# Designing a Minibinder Against SdhE

A tyrosine stood at the centre of this site, its aromatic ring flanked by lysine and arginine side chains on the same helix. It belonged to the target, the FAD assembly factor SdhE from Alphaproteobacteria, and the binder was a helical miniprotein of 64 residues. All structures and binding changes described here came from computational prediction, with nothing measured in the lab.

Target sequence: MQHSLETRKKRLRYRTNHTGIRETDVLMGGFVAEYGDSLDGEAIGALEDLLEGAHDPEILDWITGRHSIPERFRTSTMERIVKFVRERHSY

Starting binder sequence: IEDELDELFTQLLDLADRKGPPGERLLESFHYERRPARRHGAPDSVKRRLYDRTMREAAVIRAQ

This is the structural model for those sequences.
Amino acid sequence: MQHSLETRKKRLRYRTNHTGIRETDVLMGGFVAEYGDSLDGEAIGALEDLLEGAHDPEILDWITGRHSIPERFRTSTMERIVKFVRERHSY
Amino acid sequence: IEDELDELFTQLLDLADRKGPPGERLLESFHYERRPARRHGAPDSVKRRLYDRTMREAAVIRAQ
Repeated sequence: MQHSLETRKKRLRYRTNHTGIRETDVLMGGFVAEYGDSLDGEAIGALEDLLEGAHDPEILDWITGRHSIPERFRTSTMERIVKFVRERHSY
Repeated sequence: IEDELDELFTQLLDLADRKGPPGERLLESFHYERRPARRHGAPDSVKRRLYDRTMREAAVIRAQ
């Protein structure tokens, strides 16, 4: 379990920069680039769940504030992403 | 099969680090082919074919 966190982070860095939507790449990839070294297992798991359970247009709508975030994705990590987006990208 | 695809993804990340552009191209191809299969809940047989083909291509790249 613990030895796979660095591997999981590496996969996340790739996935968040290759979402298929440039704006989502910028926002999600930017978050992971800035905070990636400090992400713990809970944050990594929350990001994995989000990427597995949602489509990129939905994620974009949530992190930019256009739509409310479903309860199953309302994590402290999601709140950090939303804050990062609002502070950095004027949404 | 999803665990196997995750392990393969990890192997492809390593391959890209070790082999450069050929590994990077295979990684990208795998990633963008896997994404619709995951998103639309493709049958396991479709995912197994992706796995098998990608493993064969990775082996070729490793041999170079």

In the starting model, the binder's first helix lay along the target's T7, K10, R11, Y14 and R15. Its second helix also met Y14 and R15, then continued past the target's H18 and T19 to E52 and H55. Each design made one substitution in the reference, meaning the best design so far, and was compared with it.

## L27P

According to the structural model, L27P sharply decreased binding to the target. The binder's L27, in helix 2, had packed against the target's Y14, and with proline the complex could not be modelled reliably. Proline lacks a backbone NH and tends to kink helices, so the damage may have involved the helix as well as the contact. The starting design remained the reference.

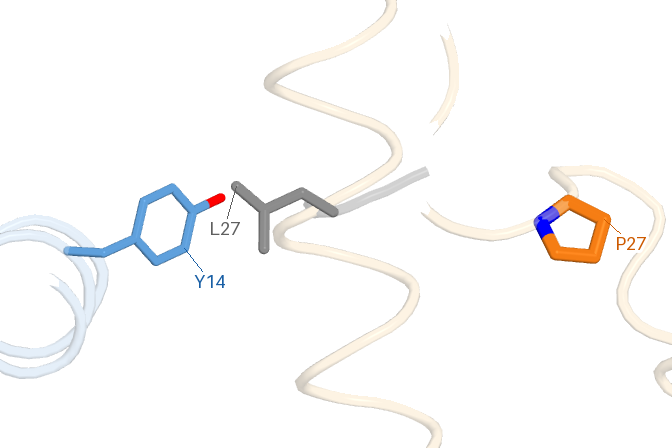
L27P near the target's Y14, with the variant laid onto the earlier design's pose, the old side chain in gray, the new one in orange and target residues in blue. Throughout, dashed lines are the polar contacts of just the one model drawn; the text goes by what most predictions agree on, which may be fewer bonds.

## R38K

The predicted effect of R38K on target engagement was an improvement. The binder's R38, in helix 2, had formed a salt bridge with the target's E52 but also sat near the like charge of the target's R15. Lysine kept the bridge without that close approach, and this relief plausibly outweighed the loss of some contacts at binder positions 10, 31 and 39. The binder's D6 also gained a salt bridge with the target's R11. R38K became the reference.

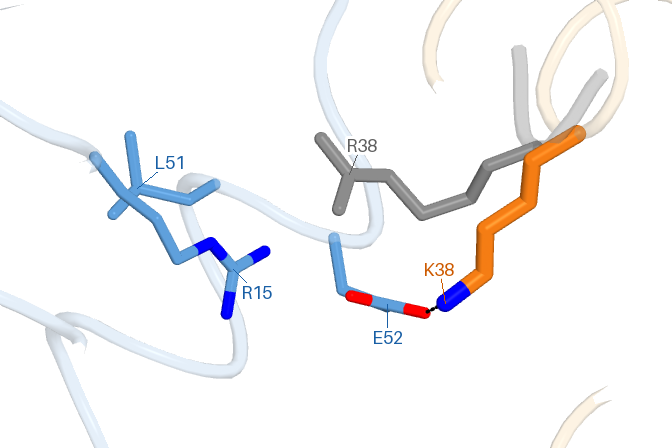
R38K beside the target's R15, L51 and E52.

## F9L

Against the target, F9L was predicted to perform far worse than the reference. The binder's F9, in helix 1, had rested against the target's R11, Y14 and R15, whereas the leucine variant found no dependable binding arrangement. Leucine is hydrophobic too, but probably could not replace a broad, flat ring lying among arginines and a tyrosine.

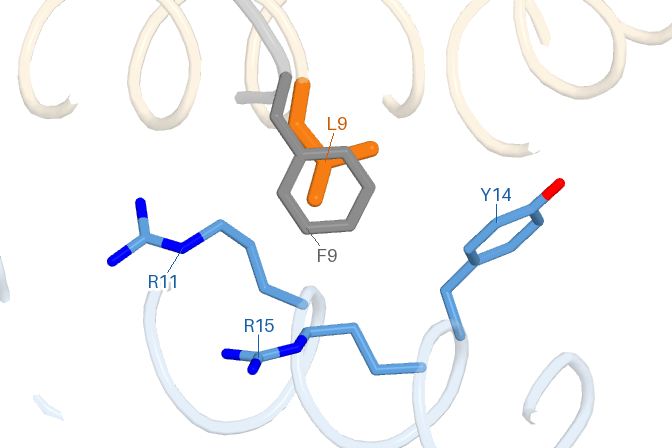
F9L with the target's R11, Y14 and R15.

## R39G

The R39G variant's predicted affinity sank below that of the reference. In helix 2, the binder's R39 had packed on the target's H55 and paired with its D56. Glycine held no lasting contact, and the neighbouring K38 lost its salt bridge to the target's E52. Removing the long, positive side chain probably loosened this whole end of the interface.

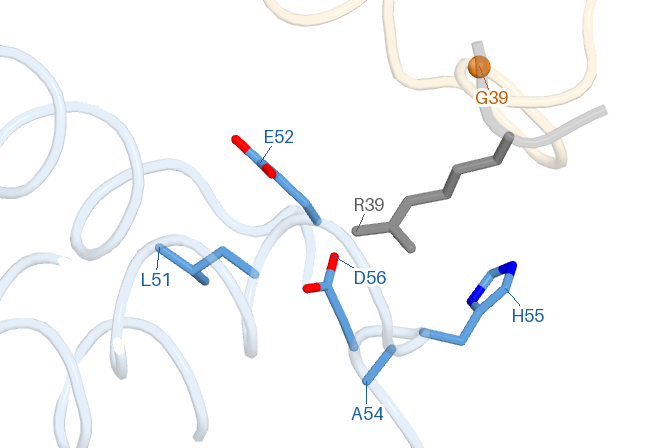
R39G near the target's L51, E52, A54, H55 and D56.

## T10V

The T10V variant was expected to bind the target less well. The binder's T10, in helix 1, had hydrogen-bonded to the target's R11. Valine, similar in shape but without the hydroxyl, packed on the target's H3 and T7 instead, and the backbone of binder D6 also lost its hydrogen bond to R11. The polar contacts were apparently worth more than the new packing.

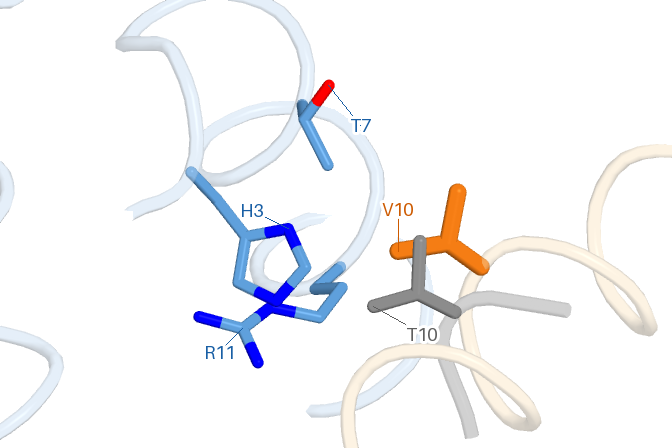
T10V with the target's H3, T7 and R11.

## R35K

In the structural model, R35K increased binding to the target. The binder's R35, in helix 2, had made a hydrogen bond to the backbone of the target's T19 and a salt bridge with its D56. Lysine kept only the bridge, so the contacts did not explain the gain. The substitution was carried forward, making R35K/R38K the reference.

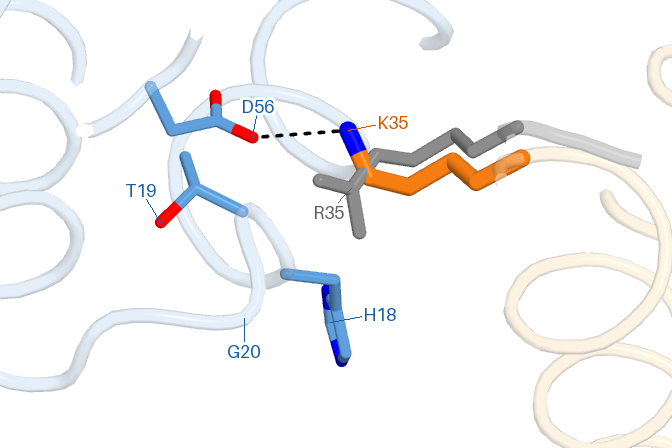
R35K among the target's H18, T19, G20 and D56.

## H31T

With H31T, predicted target engagement was greatly reduced. The binder's H31, in helix 2, had both packed on the target's Y14 and hydrogen-bonded to the backbone of its H18. Threonine still met Y14 but lost the hydrogen bond, probably for lack of reach. The adjacent binder residue Y32 let go of H18 too, suggesting that histidine had helped hold its neighbour against the loop.

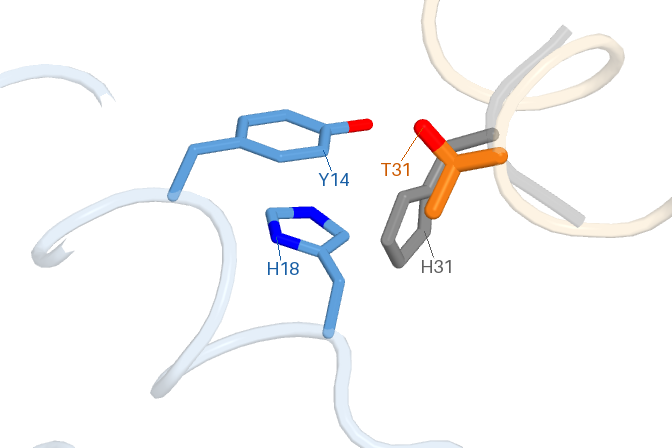
H31T with the target's Y14 and H18.

## E4Q

Against the target, the modelled E4Q variant performed on par with the reference. Binder position 4, early in helix 1, made no persistent target contact as either glutamate or glutamine, which probably explained why removing its charge mattered little. The reference kept E4.

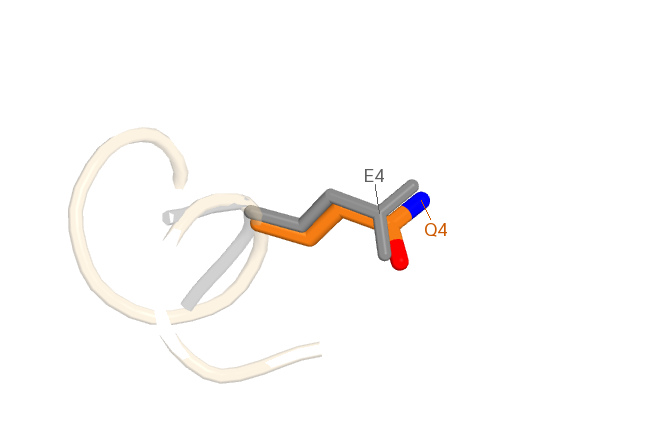
E4Q, with no target residue close enough to be drawn.

## T10Y

The computed affinity of T10Y fell below that of the reference. Tyrosine packed on the target's H3, T7 and R11 but gave up threonine's hydrogen bond to R11. The binder's E7 gained a hydrogen bond to H3, while its R34 came near the like charge of R11 and its L13 lost contact with the target's K10. As with valine, the backbone bond from binder D6 to R11 disappeared. Both results suggested that a small hydroxyl-bearing residue suited this position better than added packing.

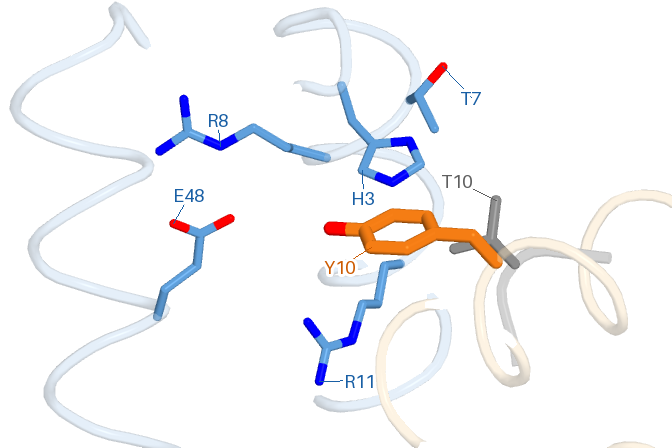
T10Y among the target's H3, T7, R8, R11 and E48.

## K35Y

K35Y was expected to bind the target much more weakly. Tyrosine replaced the binder lysine's salt bridge to the target's D56 with a hydrogen bond. The binder's Y32 also lost its bond to the backbone of the target's H18, although the backbone of binder L13 gained one to the target's K10. The rigid ring may have disturbed the fit against the loop while also removing a useful charge.

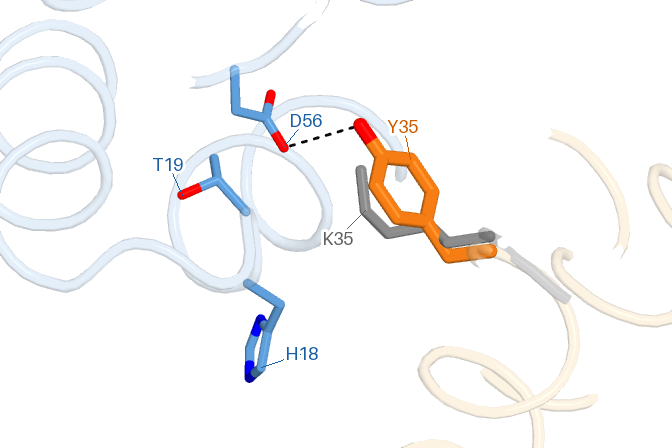
K35Y beside the target's H18, T19 and D56.

## K35D

According to the model, K35D decreased binding to the target. Where the binder's lysine had paired with the target's D56, aspartate put two negative charges close together. Repulsion was the likely cause. The penalty was nevertheless smaller than for tyrosine, so charge was probably not the only consideration here.

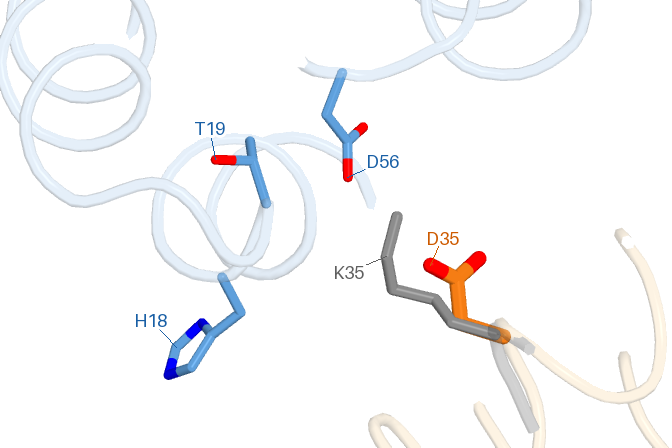
K35D beside the target's H18, T19 and D56.

## Y32V

The modelled effect of Y32V was reduced target engagement. In helix 2, the binder's Y32 had packed on the target's H18 and hydrogen-bonded to its backbone, but valine kept no steady hold and was probably too short. The binder's D6 also lost its bonds to the target's R11. New contacts from binder T10 and K35, to the target's T7 and T19 respectively, apparently did not compensate.

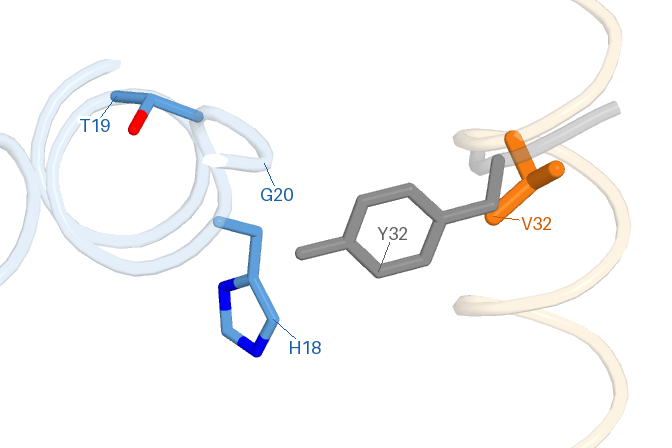
Y32V near the target's H18, T19 and G20.

## K35I

Against the target, K35I fared worse than the reference in the prediction. Isoleucine only grazed the target's H18 and could not reproduce the binder lysine's salt bridge with the target's D56. With aromatic, acidic and aliphatic replacements all falling short, position 35 appeared to need a positive charge on a flexible side chain.

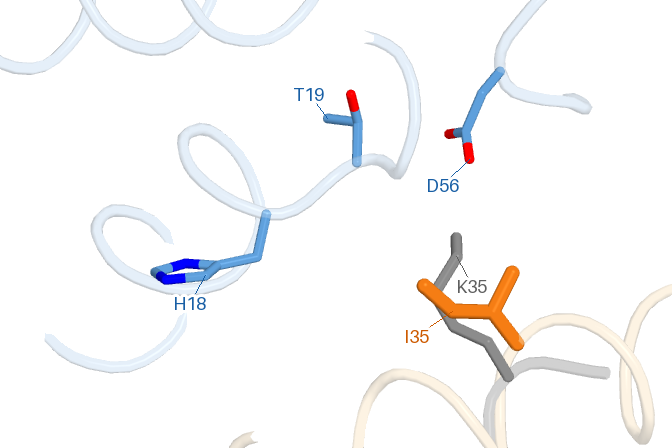
K35I beside the target's H18, T19 and D56.

## F9E

The F9E variant's expected affinity dropped below that of the reference. Glutamate packed on the target's R11 and formed a salt bridge with its R15, but lost phenylalanine's contact with Y14. The binder's D6 abandoned R11 for R15, while its T10 and H31 picked up packing on the target's T7 and R15 respectively. Charge pairing may have made the loss milder than with leucine, yet it did not replace the ring.

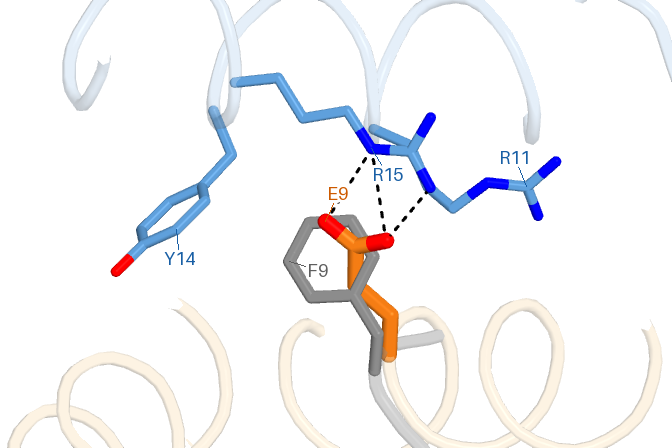
F9E with the target's R11, Y14 and R15.

## D6A

D6A was predicted to bind the target far less well. The binder's D6, in helix 1, had held the target's R11 through a salt bridge and a backbone hydrogen bond. Alanine merely brushed the target's H3 and R11, and a new bond from binder K35 to the backbone of the target's T19 did not make up for it. The carboxylate probably helped position R11, since even the backbone bond, which alanine could in principle make, was lost.

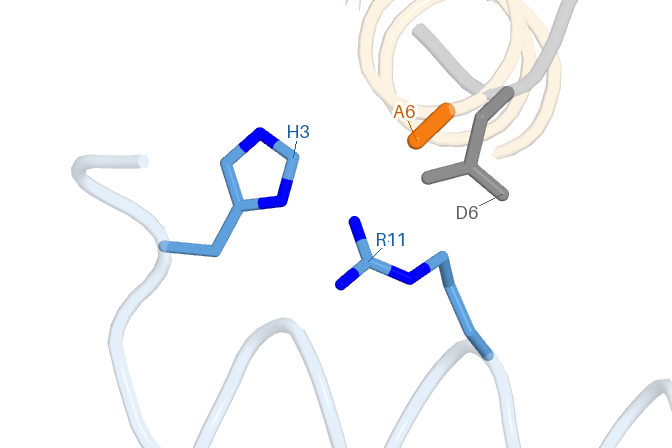
D6A near the target's H3 and R11.

## Y32W

The structural model indicated that Y32W left binding essentially unaffected. Tryptophan gave up the binder tyrosine's hydrogen bond to the backbone of the target's H18 but spread its packing over H18, T19 and G20. Set beside the valine result, this suggested that a large aromatic surface could serve here without that bond. The reference retained Y32.

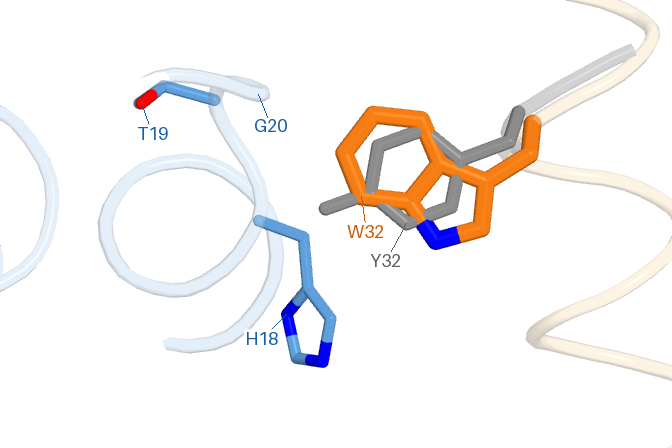
Y32W against the target's H18, T19 and G20.

## R34H

For R34H, computed target engagement improved on the reference. Neither arginine nor histidine at this helix 2 position of the binder kept a steady target contact, so the contacts offered no explanation. Less positive charge near the target's basic helix may have helped, but this was conjecture. R34H/R35K/R38K became the reference.

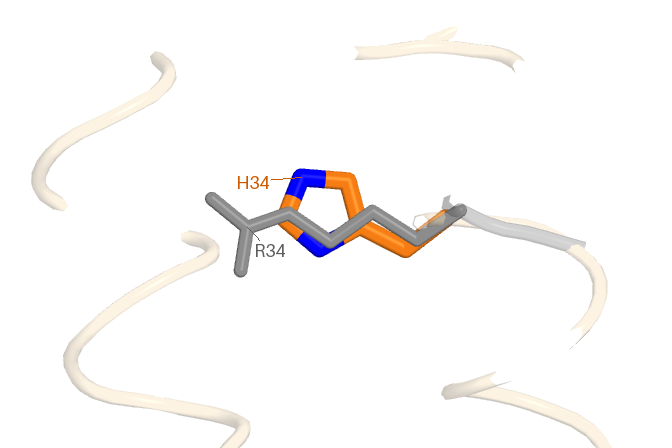
R34H, with no target residue near enough to be shown.

## F9Y

Against the target, F9Y was predicted to do far worse than the reference. Tyrosine kept the binder phenylalanine's packing on the target's R11 but lost Y14 and R15, and the binder's D6 and T10 lost their hydrogen bonds to R11. Other contacts shifted as well: the backbone of binder E28 bonded to Y14, while binder K35 left the target's T19. The added hydroxyl may have forced the ring out of a close fit, so aromatic character alone seemed insufficient.

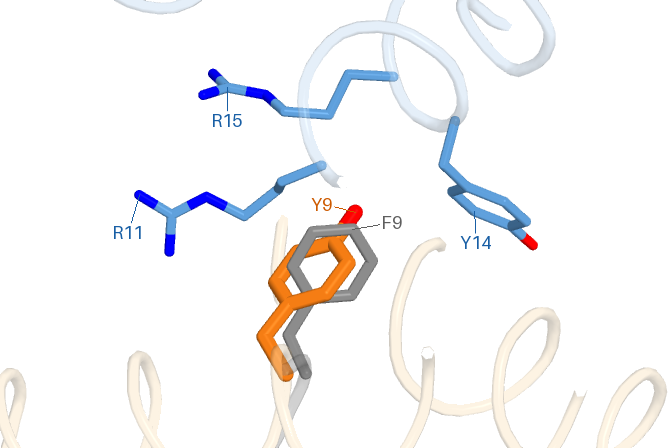
F9Y with the target's R11, Y14 and R15.

## D44E

The D44E variant's predicted affinity stayed about level with the reference. Binder position 44, in helix 3, had no sustained contact with the target before or after the change. Lengthening an acidic side chain there apparently made little difference, and the substitution was not kept.

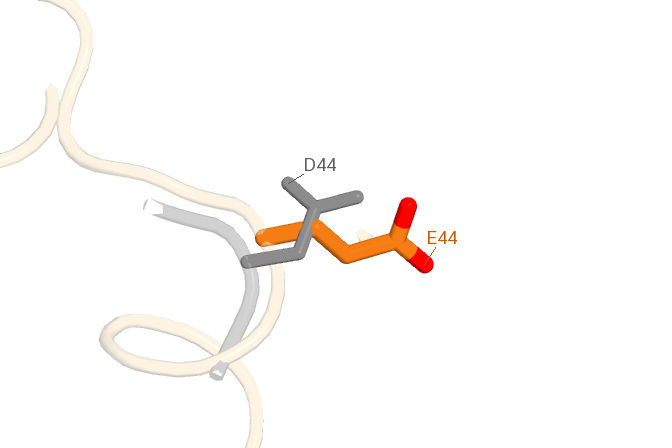
D44E, with no target residue in drawing range.

## The Final Design

The best design overall was R34H/R35K/R38K. It was predicted to bind far better than the starting design, and its interface was modelled with confidence. All the retained substitutions replaced arginines in helix 2.

Final binder sequence: IEDELDELFTQLLDLADRKGPPGERLLESFHYEHKPAKRHGAPDSVKRRLYDRTMREAAVIRAQ

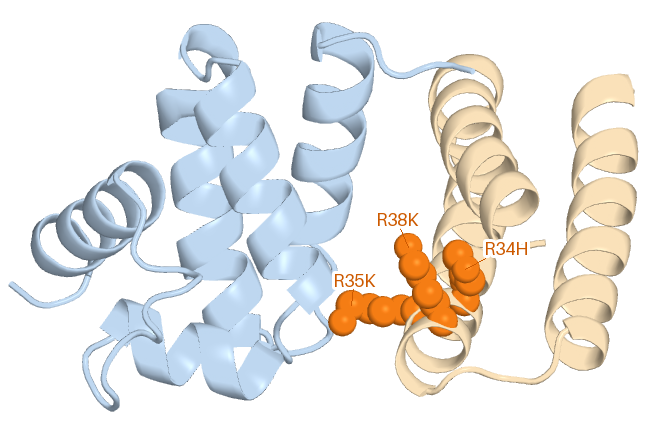
The whole final complex, with the target in pale blue, the binder in pale orange and the side chains that differ from the start as orange spheres.

## What SdhE Wanted From a Binder

Along the target's basic helix, the predictions favored a close-fitting hydrophobic core with polar support. Binder position 9 needed phenylalanine against the target's R11, Y14 and R15, with leucine, glutamate and tyrosine all doing worse. The binder's L13 and L27 added packing on Y14. The target's R11 was best served by aspartate at binder position 6 and threonine at position 10. The binder's D14 and D17 paired with the target's K10 in the final model, although they, like L13, were never varied.

At the target's H18 loop, the predictions favored histidine at binder position 31, bridging Y14 and the loop backbone, and a large aromatic residue, tyrosine or tryptophan, at position 32. Farther along they favored positive charge: lysine at 35 for the target's D56, lysine at 38 for its E52, and arginine at 39, which in the final model packed on the target's H55 and bonded to the backbone of L51 and A54. Histidine was preferred to arginine at binder position 34 without an evident contact, while positions 4 and 44 tolerated conservative changes.

The predictions argued against proline at binder position 27, short side chains at 31, 32 or 39, and giving up the polar contacts to the target's R11. They also disfavored neutral or acidic residues at 35, and an arginine at 38 that came close to the like charge of the target's R15.